Changing a minibinder against a DUF1643 domain-containing protein

The target was the DUF1643 domain-containing protein from Xiamenia xianingshaonis.

Target sequence: MALLKEGETLAVVKSHGAYTVDGNAICCNEEQGSEEEEKVRRLLTLPLAGEKNACEVLVVGINPSTAKPGRSDRTTSILARVFYTLGYDTLNVINLYFNRDPKANGVDFASKADFNDYKDLFEKADAVVCAWGLDLKFPAKNSEALDVLAQYEDKLWCIERNGKFPVHPRRWCYGDNCTFRKFPITKWREENLGR

Starting binder sequence: MSNEIIKINRQEYEDMLEVLEEDIEEFEKSGQLEDLDEVTVNYWRRIKEAIESGRLEADATEEEKQELLEAIEKVVEKWEENQ

Predicted complex (target, then binder):
């Protein structure tokens, strides 16, 4: 069951801003899908509100990010706030790439994820939110992940902002013009990546 | 030109300022900004115009609104210089 509605703006979600998920209490890398967590973060799982709706959202980002010492992970805090407000009780985050590489503009392209490892997550998710941002090089360099996502096209969503999608969560929080939309990955790839 | 009153709460103010400060820091270190495009810059311009014309209603002091304005100006200037 998808709790997302096409055309619904984030302004509606953020107007419930009294629903505070403490960013410092968000736990990264809870026991979910990873055997090599000390080196690579393959999956982040965050329980949001217990089991009220039994609805799971899966977000697809670029690479794991980390908060600075003494700060929460802002991307995770934004995601948690949005999907908690929408009524999801589980947030899962996976990424196109496993590693942070400060010298390669924050992405280690050699660490691309094999999305065939996540098929159980795609099957369980009530919505899959593509959130890798507007820079096409990131999805372009992991076309195999896009092939797997296309198998679940009916449950793919994203944020659109002023005609552009899929918007990265760091850009979700500053306006009323961010809206949820279905993400037509097959058509999007043809139009943006030439496939 | 818009006569729109823009309303932001305390959390939105803090998020905006943090993002702008991160953008300034990232640009100074790498010369580039991930996902900063004209759509986002135009949003910042709307916020700037609202502050300058007294149309920003925010859970923030006037000094805090000025801090936000200055951060916006830095990000927009850096983006424009690299177009």
């Amino acid at each position: 069951m998808a709790l997302l509605k096409e055309g619904e703006t984030l302004a509606v979600v953020k107007s419930h801003g009294a629903y505070t998920v403490d960013g410092n209490a968000i736990c990264c890398n809870e026991e979910q899908g990873s055997e090599e967590e000390e080196k690579v973060r393959r999956l982040l799982t965050l329980p949001l509100a217990g089991e009220k709706n039994a609805c799971e959202v899966l977000v697809v980002g670029i690479n794991p990010s980390t908060a600075k010492p003494g700060r929460s992970d802002r991307t995770t805090s934004i995601l948690a706030r949005v999907f908690y407000t929408l009524g999801y009780d589980t947030l899962n985050v996976i990424n196109l790439y496993f590693n942070r590489d400060p010298k390669a503009n924050g992405v280690d392209f050699a660490s691309k994820a094999d999305f065939n490892d996540y098929k159980d997550l795609f099957e369980k998710a009530d919505a899959v939110v593509c959130a890798w941002g507007l820079d096409l090089k990131f999805p372009a360099k992991n076309s195999e992940a896009l092939d797997v996502l296309a198998q679940y096209e009916d449950k793919l969503w994203c944020i659109e902002r002023n005609g552009k999608f899929p918007v990265h969560p760091r850009r979700w929080c500053y306006g009323d013009n961010c809206t949820f939309r279905k993400f037509p990955i097959t058509k999007w790839r043809e139009e943006n990546l030439g496939r | 030109m818009s006569n729109e009153i823009i309303k932001i709460n305390r959390q939105e103010y803090e998020d905006m300022l943090e993002v702008l400060e991160e953008d300034i820091e990232e640009f100074e270190k790498s010369g580039q900004l991930e996902d900063l495009d004209e759509v986002t810059v135009n949003y910042w311009r709307r916020i700037k115009e609202a502050i300058e014309s007294g149309r920003l209603e925010a859970d923030a002091t006037e000094e805090e609104k000025q801090e936000l304005l200055e951060a916006i100006e830095k990000v927009v200037e850096k983006w424009e210089e690299n177009q």

All structures and outcomes described here were predicted by computation, and none was measured in an experiment.

With D35I, binding to the target was predicted to stay level. In the binder's loop, Asp35 had hydrogen bonded to the backbone of target Leu134, whereas isoleucine lay against target His168 and Arg170 in a shifted pose. The new packing may have offset the lost bond, and the starting design remained the current lead.

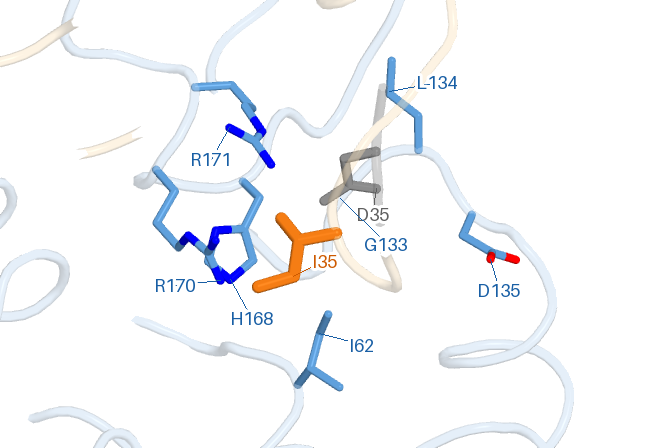
D35I near target Leu134, His168 and Arg170, with the old side chain gray, the new one orange and target residues blue. Here and below, any dashes link polar atoms that lie close in one sampled model; the description keeps to bonds found in a majority of the models.

The E18D/E34D mutant was expected to be about as able to bind as the current lead. In the binder's first helix, Asp18 kept its contact with target Arg74 and added a salt bridge to it. Loop residue Asp34 retained a backbone hydrogen bond to target Arg171 but sat near the like charge of target Asp135, so the effects may have cancelled.

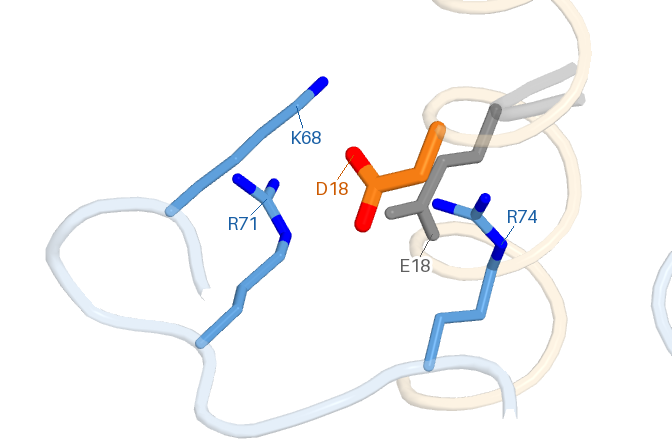
E18D with target Lys68, Arg71 and Arg74.

For E18Q/V19Y, the computed call on binding was neutral. Binder Val19 had rested against target Arg74 and Tyr174, and the larger tyrosine also reached Ile78 and Cys173. The pose moved, leaving binder Gln18 only grazing Arg74, and the wider contact brought no net benefit.

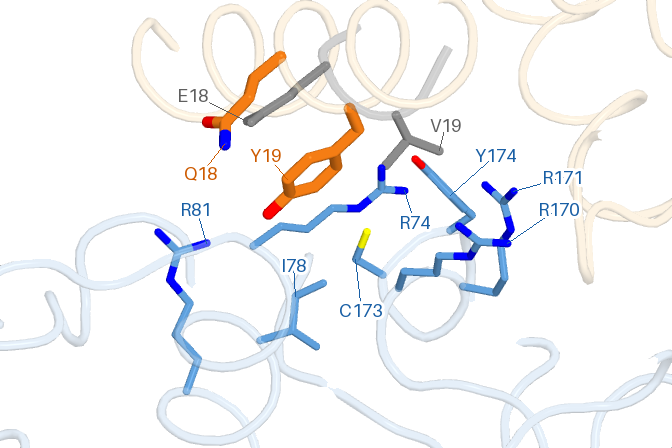
V19Y and E18Q with target Arg74, Ile78, Cys173 and Tyr174.

Given E25I/D37E, predicted binding dropped. Binder Glu25 had formed a salt bridge with target Lys68, while Asp37 in the loop had no consistent partner. The mutant could not be placed reliably on the target, so loss of that bridge was only a possible cause.

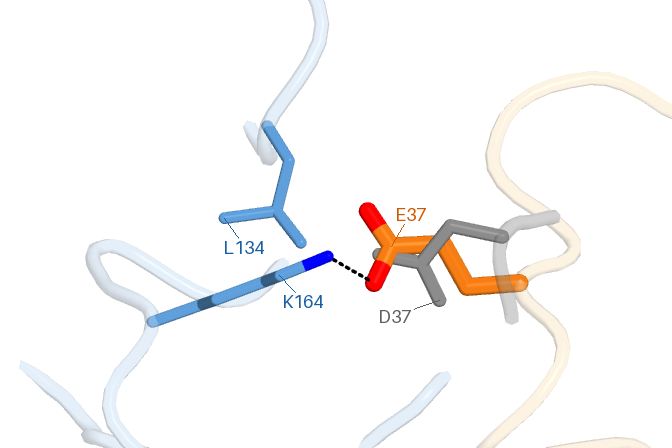
D37E with target Leu134 and Lys164.

E12Y/D23R was predicted to leave the binder less able to bind. Binder Glu12 had only brushed target Lys14, but Asp23 had paired with target Arg170 and Arg171. No dependable pose emerged. An arginine facing those arginines would probably be repelled, though that change was not tested alone.

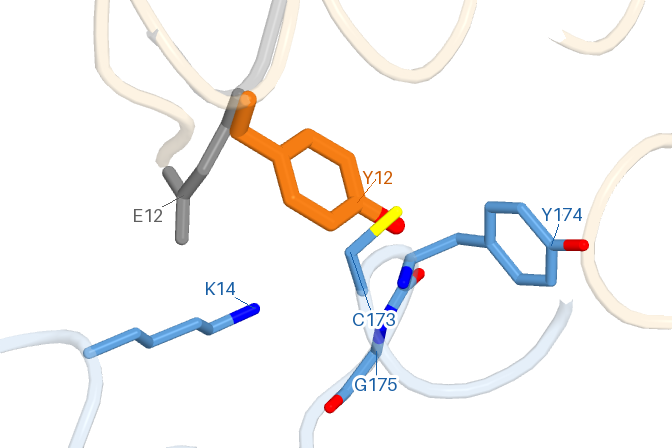
E12Y laid onto the earlier design's pose, with target Lys14, Cys173 and Tyr174.

The modelled effect of W44F/K65L on binding was neutral. In the binder's second helix, phenylalanine met target Tyr174 as tryptophan had, suggesting that the smaller ring sufficed. Position 65, in the third helix, made no lasting target contact with either side chain.

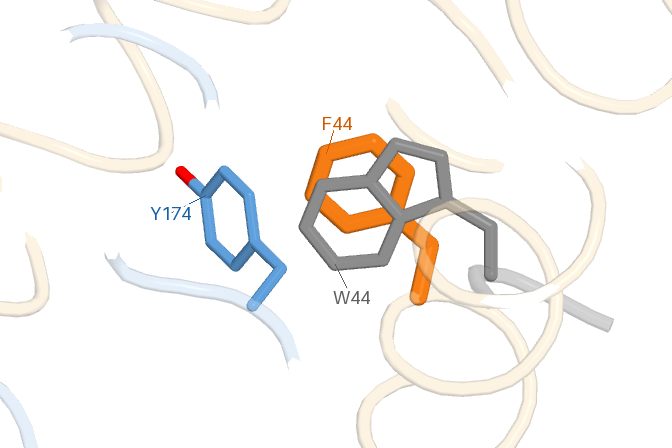
W44F with target Tyr174.

With E18D/E34G, computed binding held level. Binder Asp18 stayed against target Arg74, while Gly34 gave up the backbone hydrogen bond to target Arg171. As the pose shifted, binder Asp35 gained a salt bridge to Arg171, perhaps compensating.

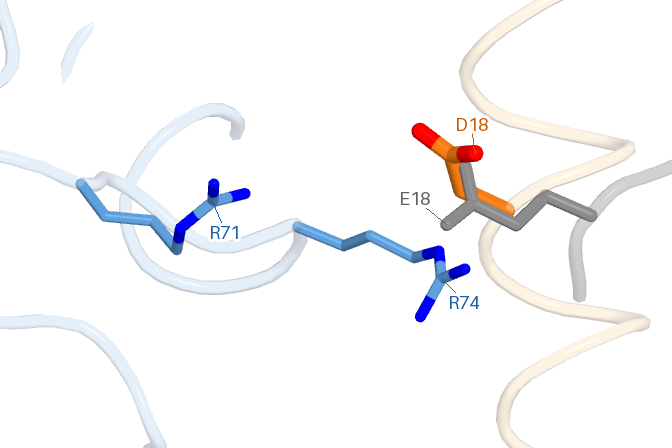
E18D with target Arg71 and Arg74.

The E22K/D23M mutant was expected to bind less well. Binder Glu22 had formed a salt bridge with target Arg74, and Asp23 with target Arg170 and Arg171. The mutant's placement was uncertain, but reversing one charge and removing the other plausibly spoiled the first helix's match to this basic surface.

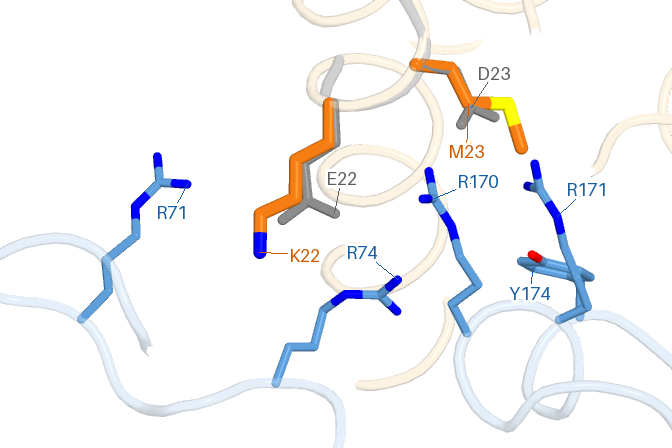
D23M and E22K laid onto the earlier design's pose, with target Arg74, Arg170 and Arg171.

For M16E/E25D, the binding prediction was unfavorable. Binder Met16 had leaned on target Tyr174, and Glu25 had paired with target Lys68. A charge beside the aromatic ring or a shorter reach toward the lysine could have hurt, but there was no trustworthy pose to check either idea against.

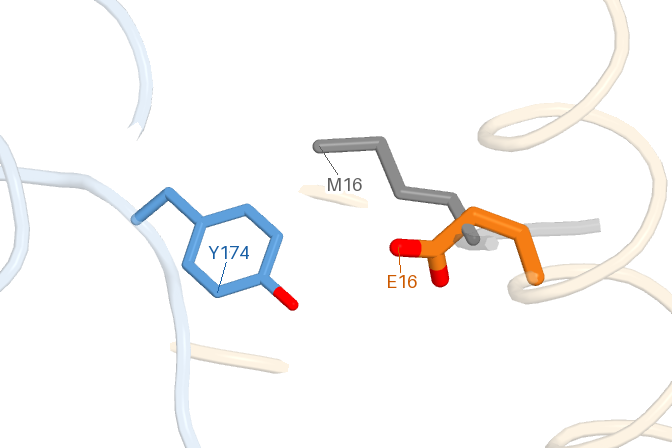
M16E with target Tyr174.

Given E18D/S30Y/W44F, predicted binding rose. Binder Ser30, in the first helix, had lacked a stable partner, whereas tyrosine lay against target Arg100 and Pro102. Binder Asp18 added a salt bridge to target Arg74, and Phe44 stayed on target Tyr174. The pose shifted, and the binder's loop gained contacts with target Arg100, Asn105 and Leu134. Since E18D and W44F had appeared in neutral mutants, the new ring was a tempting explanation, but it was never isolated. This mutant became the current lead.

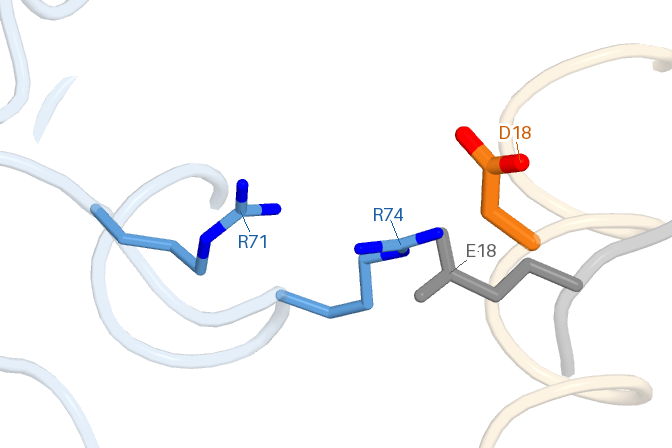
E18D beside target Arg71 and Arg74.

V19I/E34R was predicted to leave the binder better able to bind. Binder Val19 had touched only target Tyr174 in the current lead, and the bulkier isoleucine also reached Arg74 and Arg170. Binder Arg34 traded glutamate's salt bridge with target Arg100 for a hydrogen bond to Asn63 and packing against Phe138. Either larger side chain may have filled the interface better, and both were carried forward.

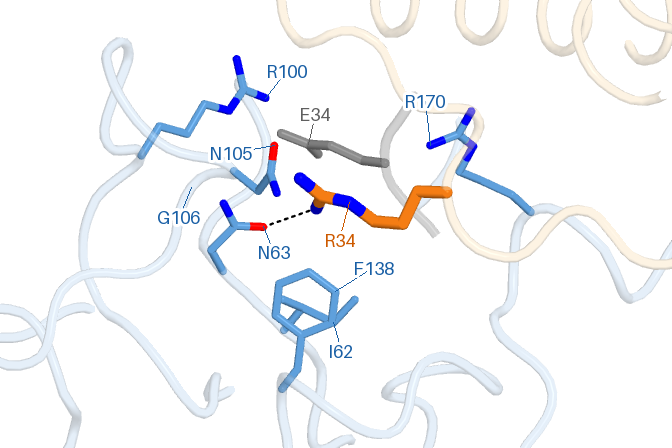
E34R with target Asn63, Arg100 and Phe138.

For Q32A, the computed call on binding was strongly favorable. This binder loop position touched target Asn105 both before and after, so its own contacts did not explain the large gain. Elsewhere, binder Glu22 and Asp35 gained salt bridges to target Arg170, while the loop lost polar links to target Leu134, Arg161 and Arg171. The smaller side chain may have let the loop settle differently. The mutant took over as the current lead.

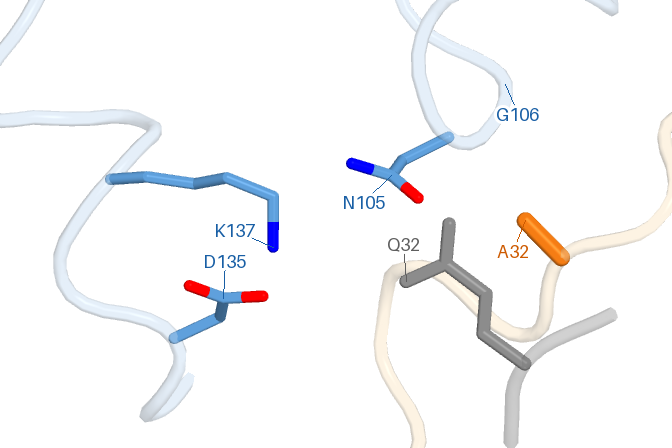
Q32A with target Asn105, Gly106, Asp135 and Lys137.

With E26D/T40G, predicted binding dropped sharply. Binder Glu26 had paired with target Arg100, but the shorter aspartate paired with Arg71 and Arg170 instead. In the second helix, glycine lost Thr40's hydrogen bond to target Arg161 and its packing against target Arg171. The pose moved, and binder Met16 and Ile19 came away from target Tyr174, a loss the new salt bridges apparently could not cover.

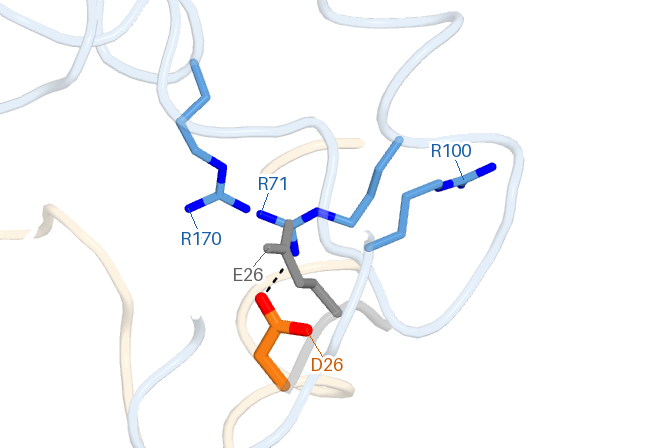
E26D with target Arg71, Arg100 and Arg170.

The I19A/E25P/T40S mutant was expected to be far less able to bind. Binder Ala19 hardly reached target Arg74, Arg170 and Tyr174, where isoleucine had fitted. Binder Pro25 lost the salt bridge to target Lys68 and may have strained the first helix, since proline cannot donate a backbone hydrogen bond. Binder Ser40 still bonded to target Arg161 but no longer rested on Arg171. Any of these could have contributed.

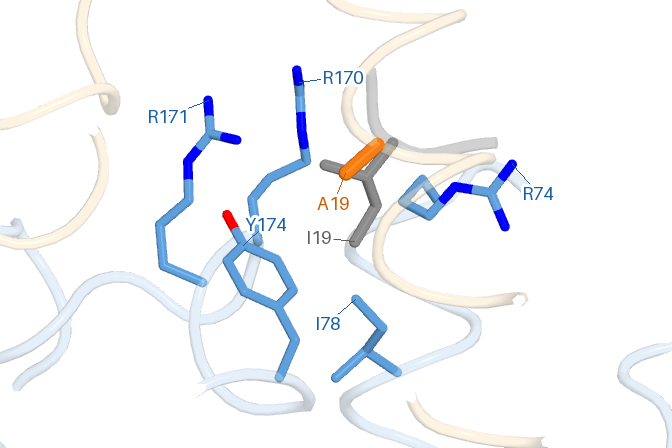
I19A with target Arg74, Arg170 and Tyr174.

The modelled effect of V39W on binding was unfavorable. In the binder's second helix, Val39 had nestled against target Arg161, Asn162 and Lys164. Tryptophan exchanged the Lys164 contact for target Tyr174, while binder Glu22 lost its bridge to target Arg170 and binder Arg34 left target Ile62 and Phe138. The ring was probably too bulky to fit without disturbing other contacts.

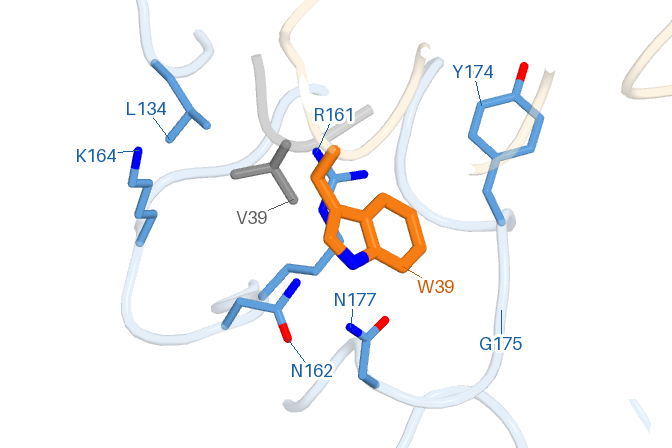
V39W with target Arg161, Asn162, Lys164 and Tyr174.

Given R34D/L69K, predicted binding stayed level, and the current lead was kept. Like arginine, binder Asp34 hydrogen bonded to target Asn63 and touched Phe138. It turned a like-charge approach to target Arg100 into a salt bridge but lost contact with Ile62, and binder Ala32 left target Asn105, possibly an even trade. Position 69, in the binder's third helix, had no settled target contact either way.

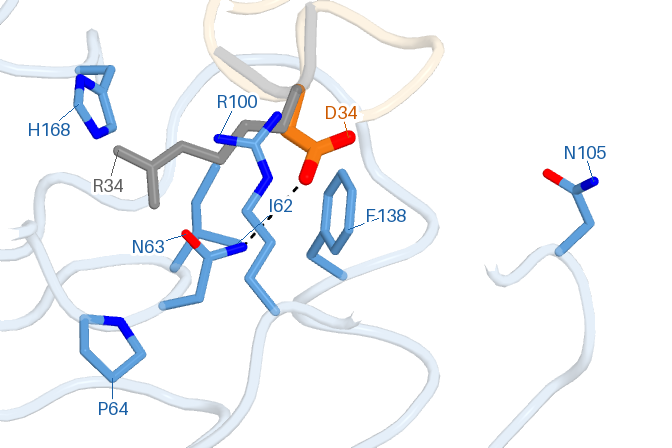
R34D with target Ile62, Asn63, Arg100 and Phe138.

L33N/L69K was predicted to leave the binder better able to bind. In the binder's loop, Leu33 had no regular partner and asparagine only skimmed target Arg171, while binder Lys69 again held no contact. Binder Asp18 and Ile19 even lost some packing, so the contacts did not account for the gain. Both changes went into the current lead.

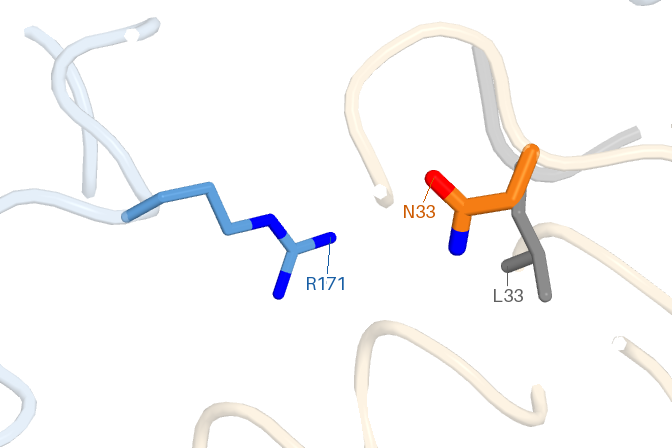
L33N with target Arg171.

For E22Q, the computed call on binding was unfavorable. Binder Glu22 had formed salt bridges with target Arg74 and Arg170. Glutamine still lay against Arg74 and hydrogen bonded to Arg170, but the bridges were gone, along with some packing by binder Ile19 and Asp35. Because the side chains are similar in size, this single change pointed to the negative charge as the useful feature.

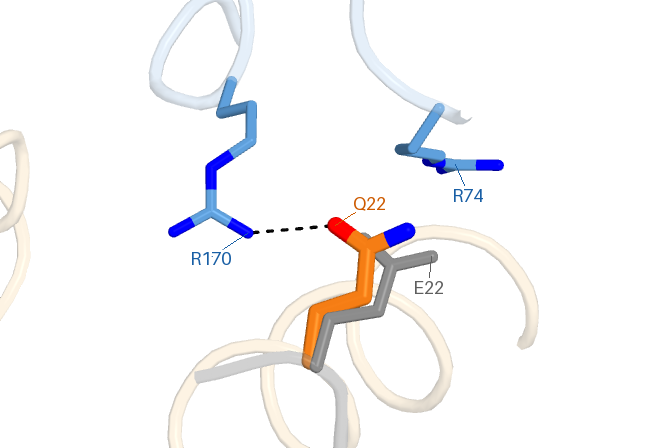
E22Q with target Arg74 and Arg170.

The best design overall carried E18D/V19I/S30Y/Q32A/L33N/E34R/W44F/L69K. It was predicted to bind far better than the starting binder, with a confidently modelled interface.

Final binder sequence: MSNEIIKINRQEYEDMLDILEEDIEEFEKYGANRDLDEVTVNYFRRIKEAIESGRLEADATEEEKQELKEAIEKVVEKWEENQ

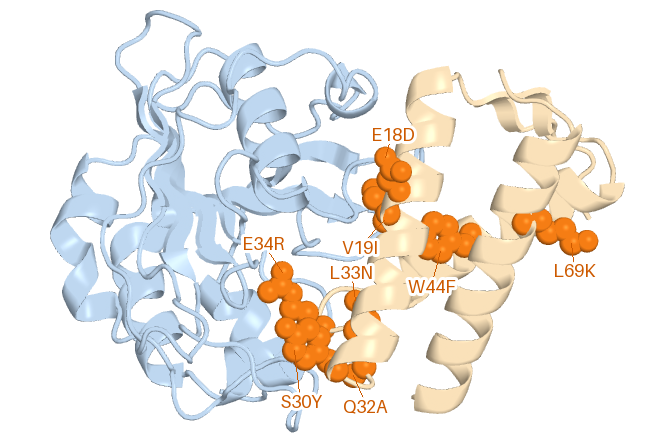
The whole final complex, with the target pale blue, the binder pale orange and side chains that differ from the start as orange spheres.

Overall, the predictions favored an acidic binder face against target Arg74, Arg100, Arg170 and Arg171, supplied by Asp18, Glu22, Asp23, Glu26 and Asp35. The evidence for charge was cleanest at position 22. They also favored nonpolar packing around target Tyr174, provided by binder Ile19, Thr40 and Tyr43, with Thr40 also hydrogen bonding to target Arg161. The best design set an aromatic ring at binder position 30 against target Arg100 and Pro102, and alanine was clearly preferred to glutamine at 32. Binder position 34 accepted either charge when it reached target Asn63 and Phe138.

The predictions argued against neutralizing binder Glu22 or replacing the compact Val39 with a large ring. Less certainly, because these changes came in combinations, they disfavored removing the acid at binder position 23, shortening it at 26, shrinking 19 or 40, placing an acid at 16, or replacing Glu25.